# Designing a minibinder for a Kitasatospora recombinase domain

The target is a resolvase/invertase-type recombinase catalytic domain-containing protein from unclassified Kitasatospora.

Target sequence: MRIAHPYPTGTRSASYLRCYPADTWRMRAHREMLSRHAVRIGLPEPVVFIDNGCRSFDPLPRLEELVQHAAAGHFGVVLVPGSWVFSLNDEEAHRVRSRLAAHGCHVLEPPHVRSRAGNRPG

Starting binder: GPSIFELWVAYSMSTLRSLLENGTPEESAQFLRQQIRALERMEPSPEVRAVLAFFREVLREVEA

Computed backbone of the complex, before any changes:
Amino acid sequence: MRIAHPYPTGTRSASYLRCYPADTWRMRAHREMLSRHAVRIGLPEPVVFIDNGCRSFDPLPRLEELVQHAAAGHFGVVLVPGSWVFSLNDEEAHRVRSRLAAHGCHVLEPPHVRSRAGNRPG
Amino acid sequence: GPSIFELWVAYSMSTLRSLLENGTPEESAQFLRQQIRALERMEPSPEVRAVLAFFREVLREVEA
């Protein structure tokens, strides 16, 4: 079974993480999860953006920086563990996804993609 | 090493614990609803079902 490669050759990727309260040890494991997924689907190592210690409604300076890079064409993909990193409010999270999509940047959530051949017995 | 799903579960549990200890009940409920929806979109498996059942139980407790 071949792994689908949905992106043009040379597509760069970013990852975005947010944690509250601030936590550096859990961040390393979460970065590794996203890095392993990027490699599995044929993307280069992601450039990592982290808003550590920020609540959903706080200013998110690394997220804004990521959006600026996306607007400049630097990324075609943003990997996240789930939409909650953008906001706990679904409408706000959707707006972030739409902002990135407007710049040609697709948001991927690894748990929604089969991590193996698709018929693993579990 | 742990699977991508196992790492996602570990991250979700750590976040949930932090929200239950340091957040509001509404923050916990919002997070749980997002995680439940994510699990509902995943390919069914005994592992997915077990985590889903657990998050649903915690959500009921938070909303009680």
């Amino acid at each position: 079974m071949r792994i689908a490669h949905p992106y043009p050759t040379g597509t760069r990727s970013a990852s975005y993480l947010r944690c509250y309260p601030a936590d550096t040890w859990r961040m390393r494991a979460h970065r590794e999860m996203l890095s392993r997924h990027a490699v599995r689907i044929g993307l280069p190592e992601p450039v990592v953006f982290i808003d550590n210690g920020c609540r959903s409604f706080d200013p998110l300076p690394r997220l804004e920086e990521l959006v600026q890079h996306a607007a400049a064409g630097h990324f075609g993909v943003v990997l996240v563990p789930g939409s909650w990193v953008f906001s706990l409010n679904d409408e706000e999270a959707h707006r972030v996804r739409s902002r990135l999509a407007a710049h040609g940047c697709h948001v991927l959530e690894p748990p929604h993609v089969r991590s193996r051949a698709g018929n693993r017995p579990g | 090493g742990p699977s991508i799903f196992e790492l996602w579960v570990a991250y979700s549990m750590s976040t949930l614990r932090s929200l239950l200890e340091n957040g509001t009940p509404e923050e916990s409920a919002q997070f749980l609803r997002q995680q439940i929806r994510a699990l509902e979109r995943m390919e069914p498996s005994p592992e997915v079902r077990a985590v889903l059942a657990f998050f649903r139980e915690v959500l009921r407790e938070v909303e009680a």

Every structure and binding outcome here is computed, not measured.

## Step 1

Problem: The binder's Gln30 and Phe31, in helix 2, have no dependable contacts because the starting design has no reliable placement. What's the binding verdict on Q30M with F31Y?

Solution: Favorable: stronger predicted binding. Met30 packs against the target's Phe57 and Leu88, and Tyr31 against its Trp84 and Leu88. Covering this hydrophobic patch probably anchors the helix. The variant becomes the parent, the design that later mutations build on and are compared with.

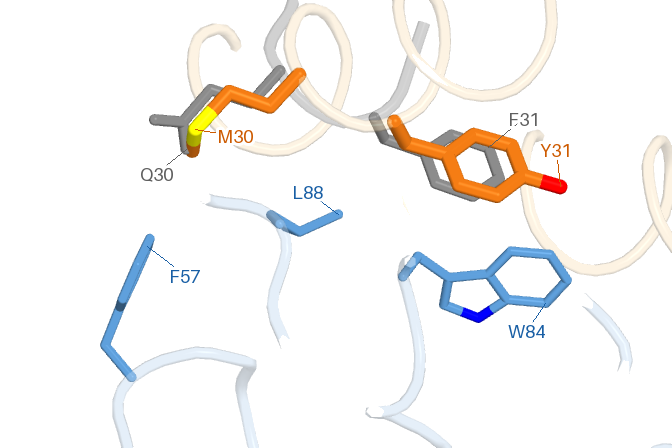
Q30M and F31Y near target Phe57, Trp84 and Leu88, with old side chains gray, new ones orange and target residues blue. These views use one predicted model apiece and draw its polar contacts as dashes; some don't hold up in repeat predictions, and the text doesn't count them.

## Step 2

Problem: The binder's Ser18, in helix 1, hydrogen-bonds to the target's Tyr20 backbone. Its Glu27, in helix 2, forms a salt bridge with target Arg55 and touches Leu88. Is binding lost with S18I and E27D?

Solution: Yes, predicted binding declines sharply, leaving no reliable placement. Isoleucine lacks serine's hydroxyl, and the shorter aspartate may not reach Arg55. The parent stays.

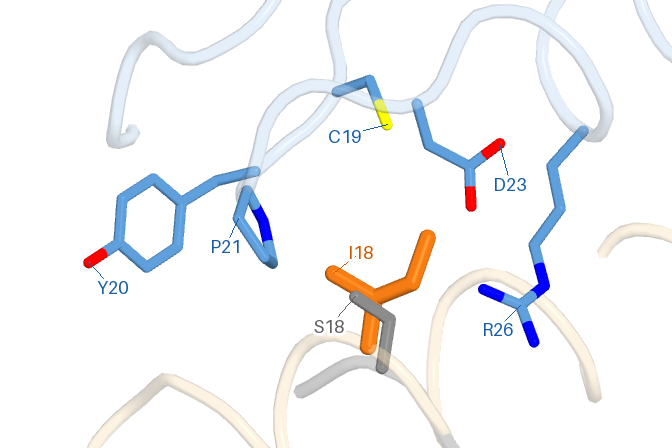
S18I overlaid on the parent's pose, near target Tyr20 and Pro21.

## Step 3

Problem: The binder's Tyr11, in helix 1, rests on target His30 and Met33. Its Arg37, in helix 2, pairs with target Asp90. Predict the outcome of Y11N and R37E on complex formation.

Solution: Complex formation is predicted to be strongly disfavored, and the pose becomes uncertain. Asparagine gives up a broad packing surface, while glutamate would probably repel Asp90. The parent stays.

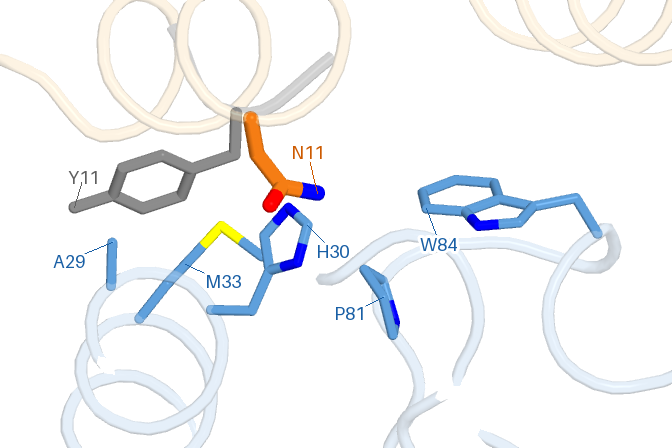
Y11N overlaid on the parent's pose, near target His30 and Met33.

## Step 4

Problem: In the binder's helix 1, Ala10 makes no persistent contact and Thr15 touches target Trp84. Gain, loss or no change from A10Q and T15I?

Solution: A large predicted gain, making this the new parent. Ile15 packs against both His30 and Trp84 of the target, and binder Tyr11 now also reaches target Trp25. Gln10 makes no lasting contact. Isoleucine's larger nonpolar surface plausibly suits the two rings, though the mutations are not tested separately.

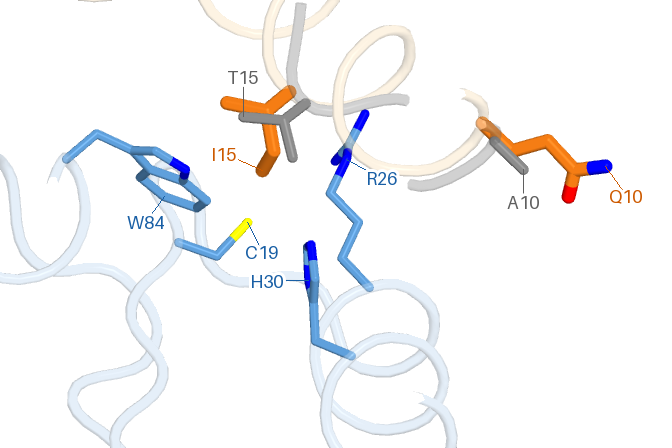
T15I and A10Q, with target His30 and Trp84.

## Step 5

Problem: The binder's Arg37 pairs with target Asp90, and Met42, in the loop after helix 2, lies against target Pro111. What is the expected binding outcome of R37K and M42I?

Solution: Probably diminished binding, so the parent stays. Lys37 keeps the salt bridge and binder Gln34 gains packing on target Leu88, but Ile42 only grazes Pro111. Branched isoleucine may fit there less well than flexible methionine.

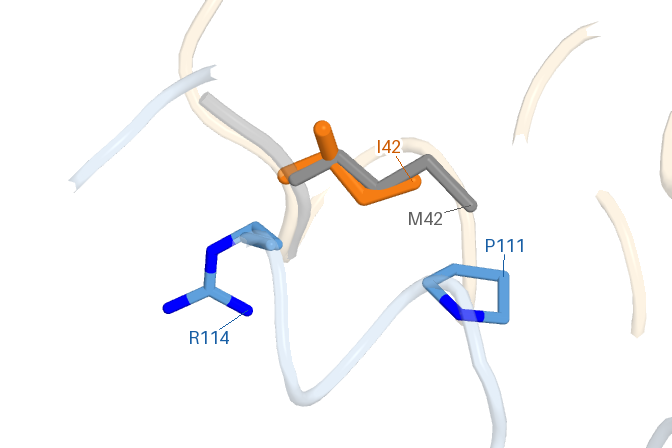
M42I near target Pro111 and Arg114.

## Step 6

Problem: The binder's Asn22, in helix 1, touches target Pro21, while Arg37 and Met42 meet target Asp90 and Pro111. I need a binder at least as good as the parent. Does N22H with R37K and M42I clear that bar?

Solution: No, it is predicted to fall short and is set aside. His22, Lys37 and Ile42 all keep their partners, so the contacts do not explain the decline.

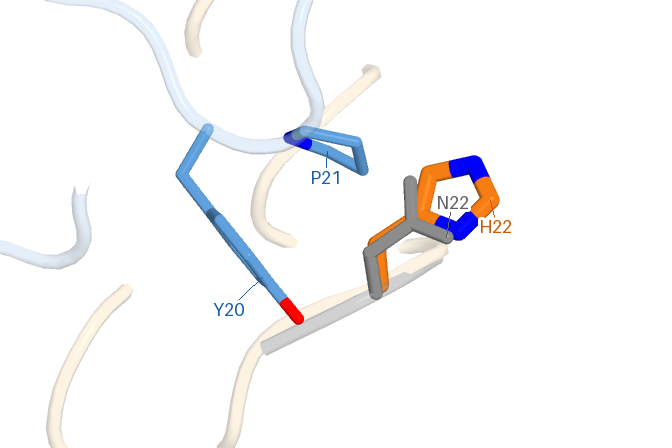
N22H beside target Tyr20 and Pro21.

## Step 7

Problem: The binder's Asn22 and Met42 rest on target Pro21 and Pro111, respectively. What's the binding verdict on N22H and M42I alone?

Solution: Unfavorable: weaker predicted binding, so the parent stays. Both proline contacts survive, but binder Ser18 loses its hydrogen bond to target Tyr20, which may contribute. The decline evidently does not require R37K.

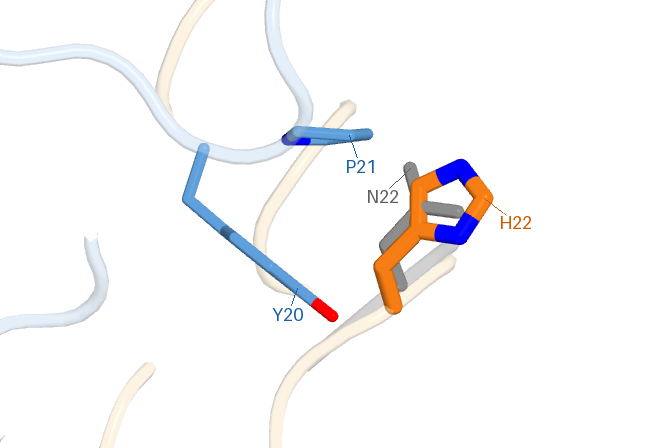
N22H with target Tyr20 and Pro21.

## Step 8

Problem: The binder's Ser18 bonds to the target's Tyr20 backbone, and its Glu27 contacts target Arg55 and Leu88. Is binding lost with S18T and E27Q?

Solution: Yes, predicted binding falls steeply, with no dependable pose. Threonine keeps the hydroxyl but adds a methyl that may crowd the site. Glutamine keeps the length but lacks the charge for a salt bridge. The parent stays.

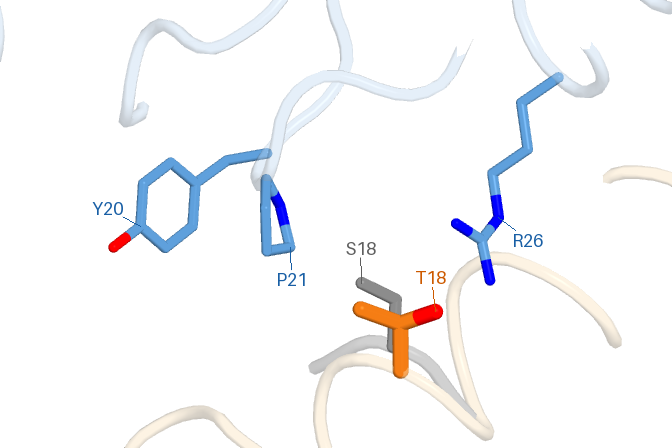
S18T overlaid on the parent's pose, near target Tyr20 and Arg26.

## Step 9

Problem: In helix 1, the binder's Trp8 packs against target Met33, Pro110 and Pro111 and hydrogen-bonds to the backbones of Pro81 and Pro110. Binder Tyr11 covers target Trp25, Ala29, His30 and Met33. Predict the outcome of W8Y and Y11Q on complex formation.

Solution: Complex formation is predicted to be heavily disfavored, with no settled placement. Tyrosine cannot reproduce the indole's shape and NH donor, and glutamine has no ring, so both anchors probably suffer. The parent stays.

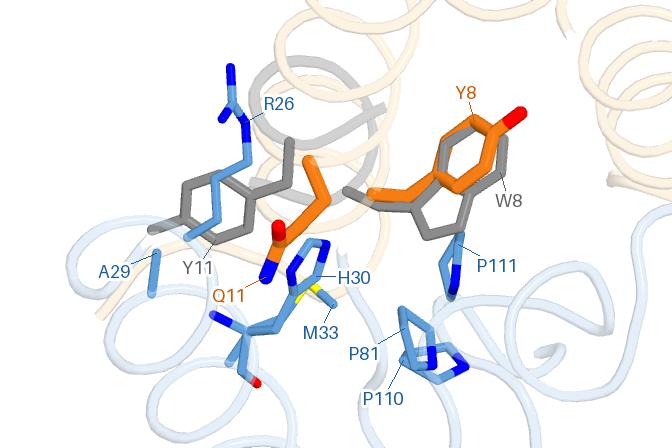
W8Y and Y11Q overlaid on the parent's pose, near target His30, Met33 and Pro110.

## Step 10

Problem: The binder's Ser18 bonds to target Tyr20. Its Gln34, in helix 2, packs against target Ser83 and Trp84 and hydrogen-bonds to Asp90 and the backbones of Trp84, Ser87 and Leu88. Gain, loss or no change from S18D and Q34D?

Solution: A large predicted loss, with no trustworthy pose. Glutamine's amide both donates and accepts hydrogen bonds, whereas aspartate only accepts and may repel Asp90. Asp18 likewise loses a donor. The parent stays.

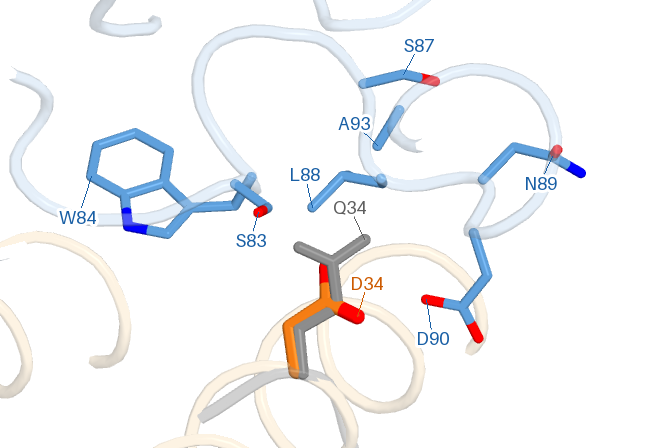
Q34D overlaid on the parent's pose, near target Trp84, Ser87 and Asp90.

## Step 11

Problem: The binder's Tyr11 spans target Trp25, Ala29, His30 and Met33, and its Ile15 touches target His30 and Trp84. What is the expected binding outcome of Y11W and I15V?

Solution: Probably much diminished binding, so the parent stays. Trp11 retains only His30, and Val15 only Trp84. Binder Leu7 also leaves target Met33, and binder Arg41 loses a salt bridge to target Glu109. A bulkier ring beside a smaller neighbor may shift the helix.

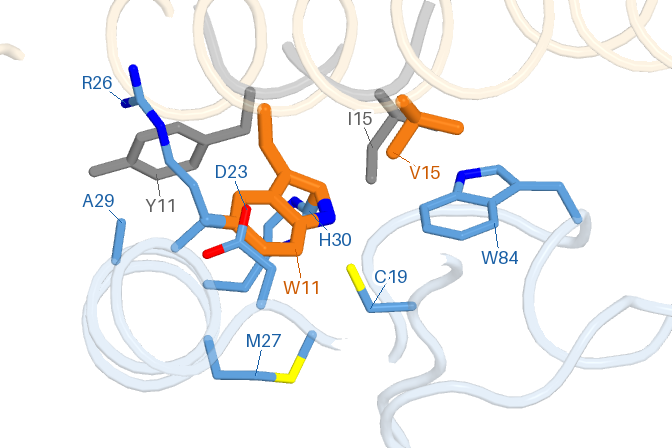
Y11W and I15V near target Ala29, His30 and Trp84.

## Step 12

Problem: The binder's Asn22 touches target Pro21, and its Gln34 bonds to target Trp84, Ser87, Leu88 and Asp90. Does N22E with Q34R at least match the parent?

Solution: No, it is predicted to fall far short and cannot be placed reliably. Arginine could complement Asp90 but is probably too long for glutamine's network. Glu22 may also contribute. The parent stays.

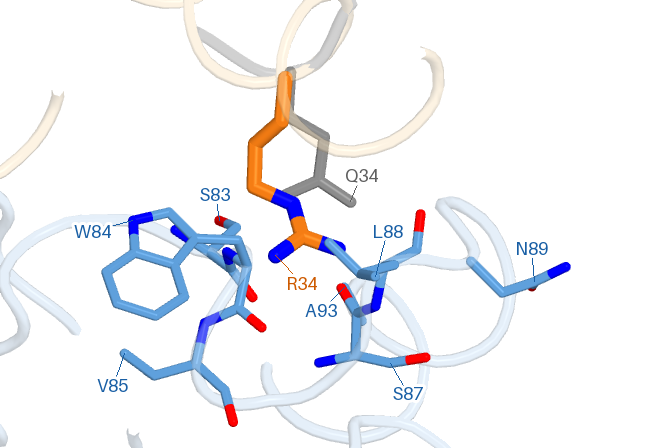
Q34R overlaid on the parent's pose, near target Trp84, Ser87 and Leu88.

## Step 13

Problem: The binder's Ile15 lies against target His30 and Trp84, and its Asn22 against target Pro21. What's the binding verdict on I15T and N22E?

Solution: Unfavorable: much weaker predicted binding, so the parent stays. Glu22 keeps Pro21, but Thr15 merely brushes target Tyr20, and binder Ser18 loses its bond to that residue. Binder Tyr11 trades target Trp25 and Ala29 for Leu17, Pro81 and the Arg18 backbone. Together with step 4, this suggests that Ile15 helps seat helix 1.

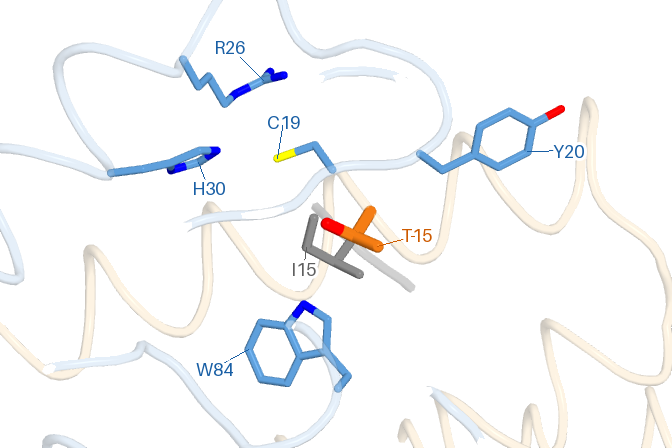
I15T near target Tyr20, His30 and Trp84.

## Step 14

Problem: The binder's Glu27 contacts target Arg55 and Leu88, and its Met42 touches target Pro111. Is binding lost with E27D and M42L?

Solution: Yes, predicted binding drops markedly, and no clear pose emerges. As in step 2, aspartate may be too short for the salt bridge, although leucine's share is unknown. The parent stays.

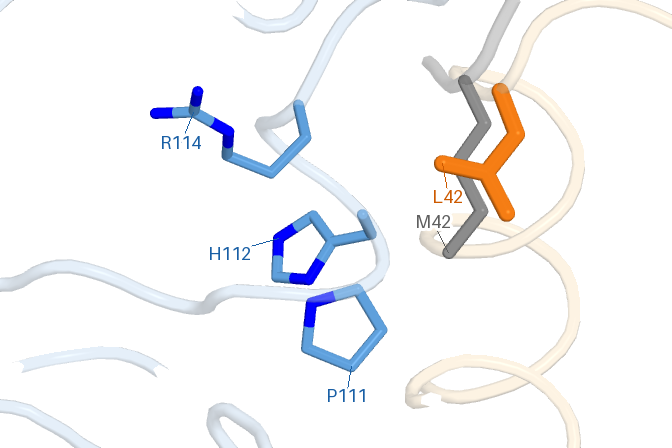
M42L near target Pro111, His112 and Arg114.

## Step 15

Problem: The binder's Ile15 packs against target His30 and Trp84, its Gln34 bonds to the target's Trp84–Asp90 stretch, and its Gln35 grazes Trp84. Predict the outcome of I15E, Q34Y and Q35W on complex formation.

Solution: Complex formation is predicted to be strongly disfavored, without a credible placement. Glutamate brings charge to a packing site, and the two large rings probably crowd the space that Gln34's amide fits. The parent stays.

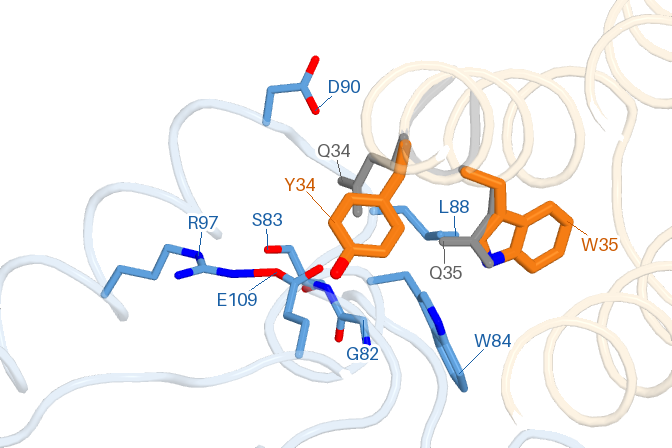
Q34Y and Q35W overlaid on the parent's pose, near target Trp84, Leu88 and Asp90.

## Step 16

Problem: The binder's Ser18 bonds to the target's Tyr20 backbone, and its Met30 covers target Phe57 and Leu88. Gain, loss or no change from S18Q and M30L?

Solution: A large predicted loss, so the parent stays. Gln18 bonds to target Asp23 instead, and Leu30 keeps only Leu88. Binder Tyr11 moves from target Trp25, Ala29 and Met33 to Pro81 and Trp84, while binder Leu7 gains target Arg36. The longer Gln18 may displace helix 1, and leucine may lack methionine's reach.

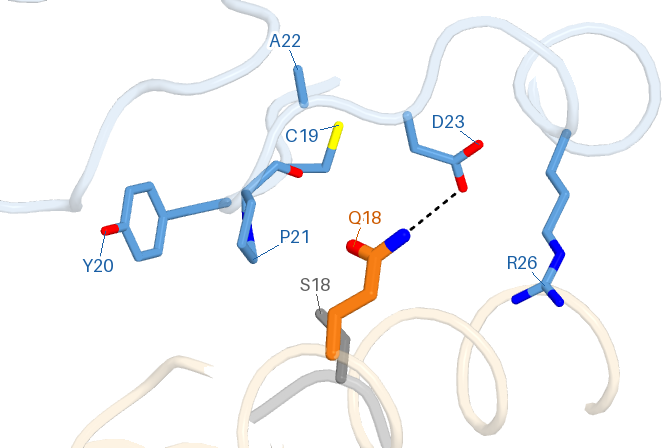
S18Q near target Tyr20 and Asp23.

## Step 17

Problem: The binder's Ile15 touches target His30 and Trp84, while its loop residue Glu43 has no regular partner. What is the expected binding outcome of I15R and E43Q?

Solution: Probably far weaker binding, with the placement unresolved. A long, charged arginine seems ill suited to isoleucine's packing site, though E43Q is not tested alone. The parent stays.

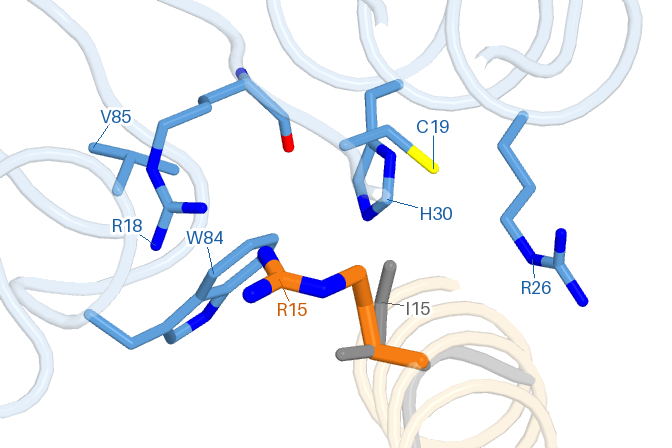
I15R overlaid on the parent's pose, near target Arg26, His30 and Trp84.

## Step 18

Problem: The binder's Asn22 and Met42 touch target Pro21 and Pro111, and its Phe54, in helix 3, makes no persistent target contact. Does N22H with M42I and F54E at least match the parent?

Solution: Yes, it is predicted to surpass it and becomes the new parent. His22 and Ile42 keep their proline contacts. That pair fares worse in step 7, so F54E makes the difference. Glu54 has no lasting target partner, so contacts do not explain the gain. An effect on the binder's own fold or charge is possible.

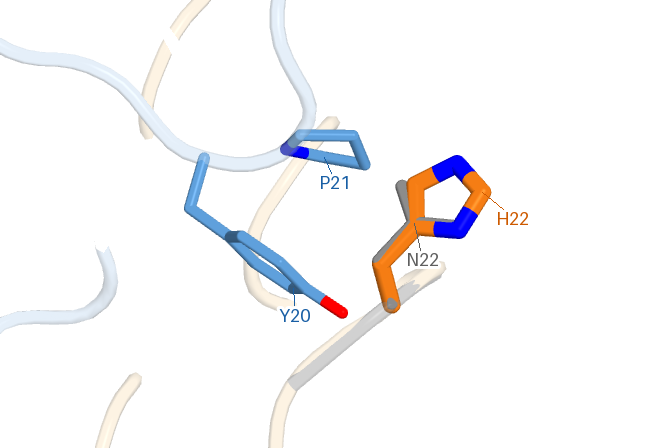
N22H next to target Tyr20 and Pro21.

## What this target wants from a binder

The best design comes from step 18 and carries A10Q, T15I, N22H, Q30M, F31Y, M42I and F54E. It has a confidently modelled interface and is predicted to bind far better than the start.

Final binder: GPSIFELWVQYSMSILRSLLEHGTPEESAMYLRQQIRALERIEPSPEVRAVLAEFREVLREVEA

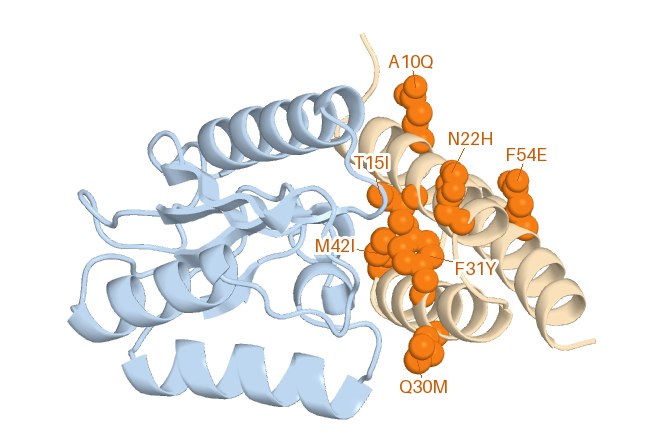
The final complex, with the target pale blue, the binder pale orange and side chains that differ from the start as orange spheres.

On the binder's helix 1, the predictions favor Trp8 against target Met33, Pro110 and Pro111, Tyr11 across target Trp25, Ala29, His30 and Met33, and nonpolar Ile15 against target His30 and Trp84. They also favor a small hydrogen-bond donor, Ser18, at the target's Tyr20 backbone. Binder Ile4, Leu7 and Ser14 add contacts but are never varied.

On helix 2, they favor Met30 and Tyr31 over the target's Phe57, Trp84 and Leu88, with Gln34's amide bonding to the backbone beside that patch. Glu27 and Arg37 complement target Arg55 and Asp90. Away from the interface, Glu54 is favored in combination with His22 and Ile42.

The predictions argue against resizing the binder's rings at 8 and 11, shrinking or charging position 15, enlarging 18, shortening or neutralizing 27, replacing Gln34, or reversing the charge at 37. These mutations are all tried in combinations, so their individual costs remain inferences.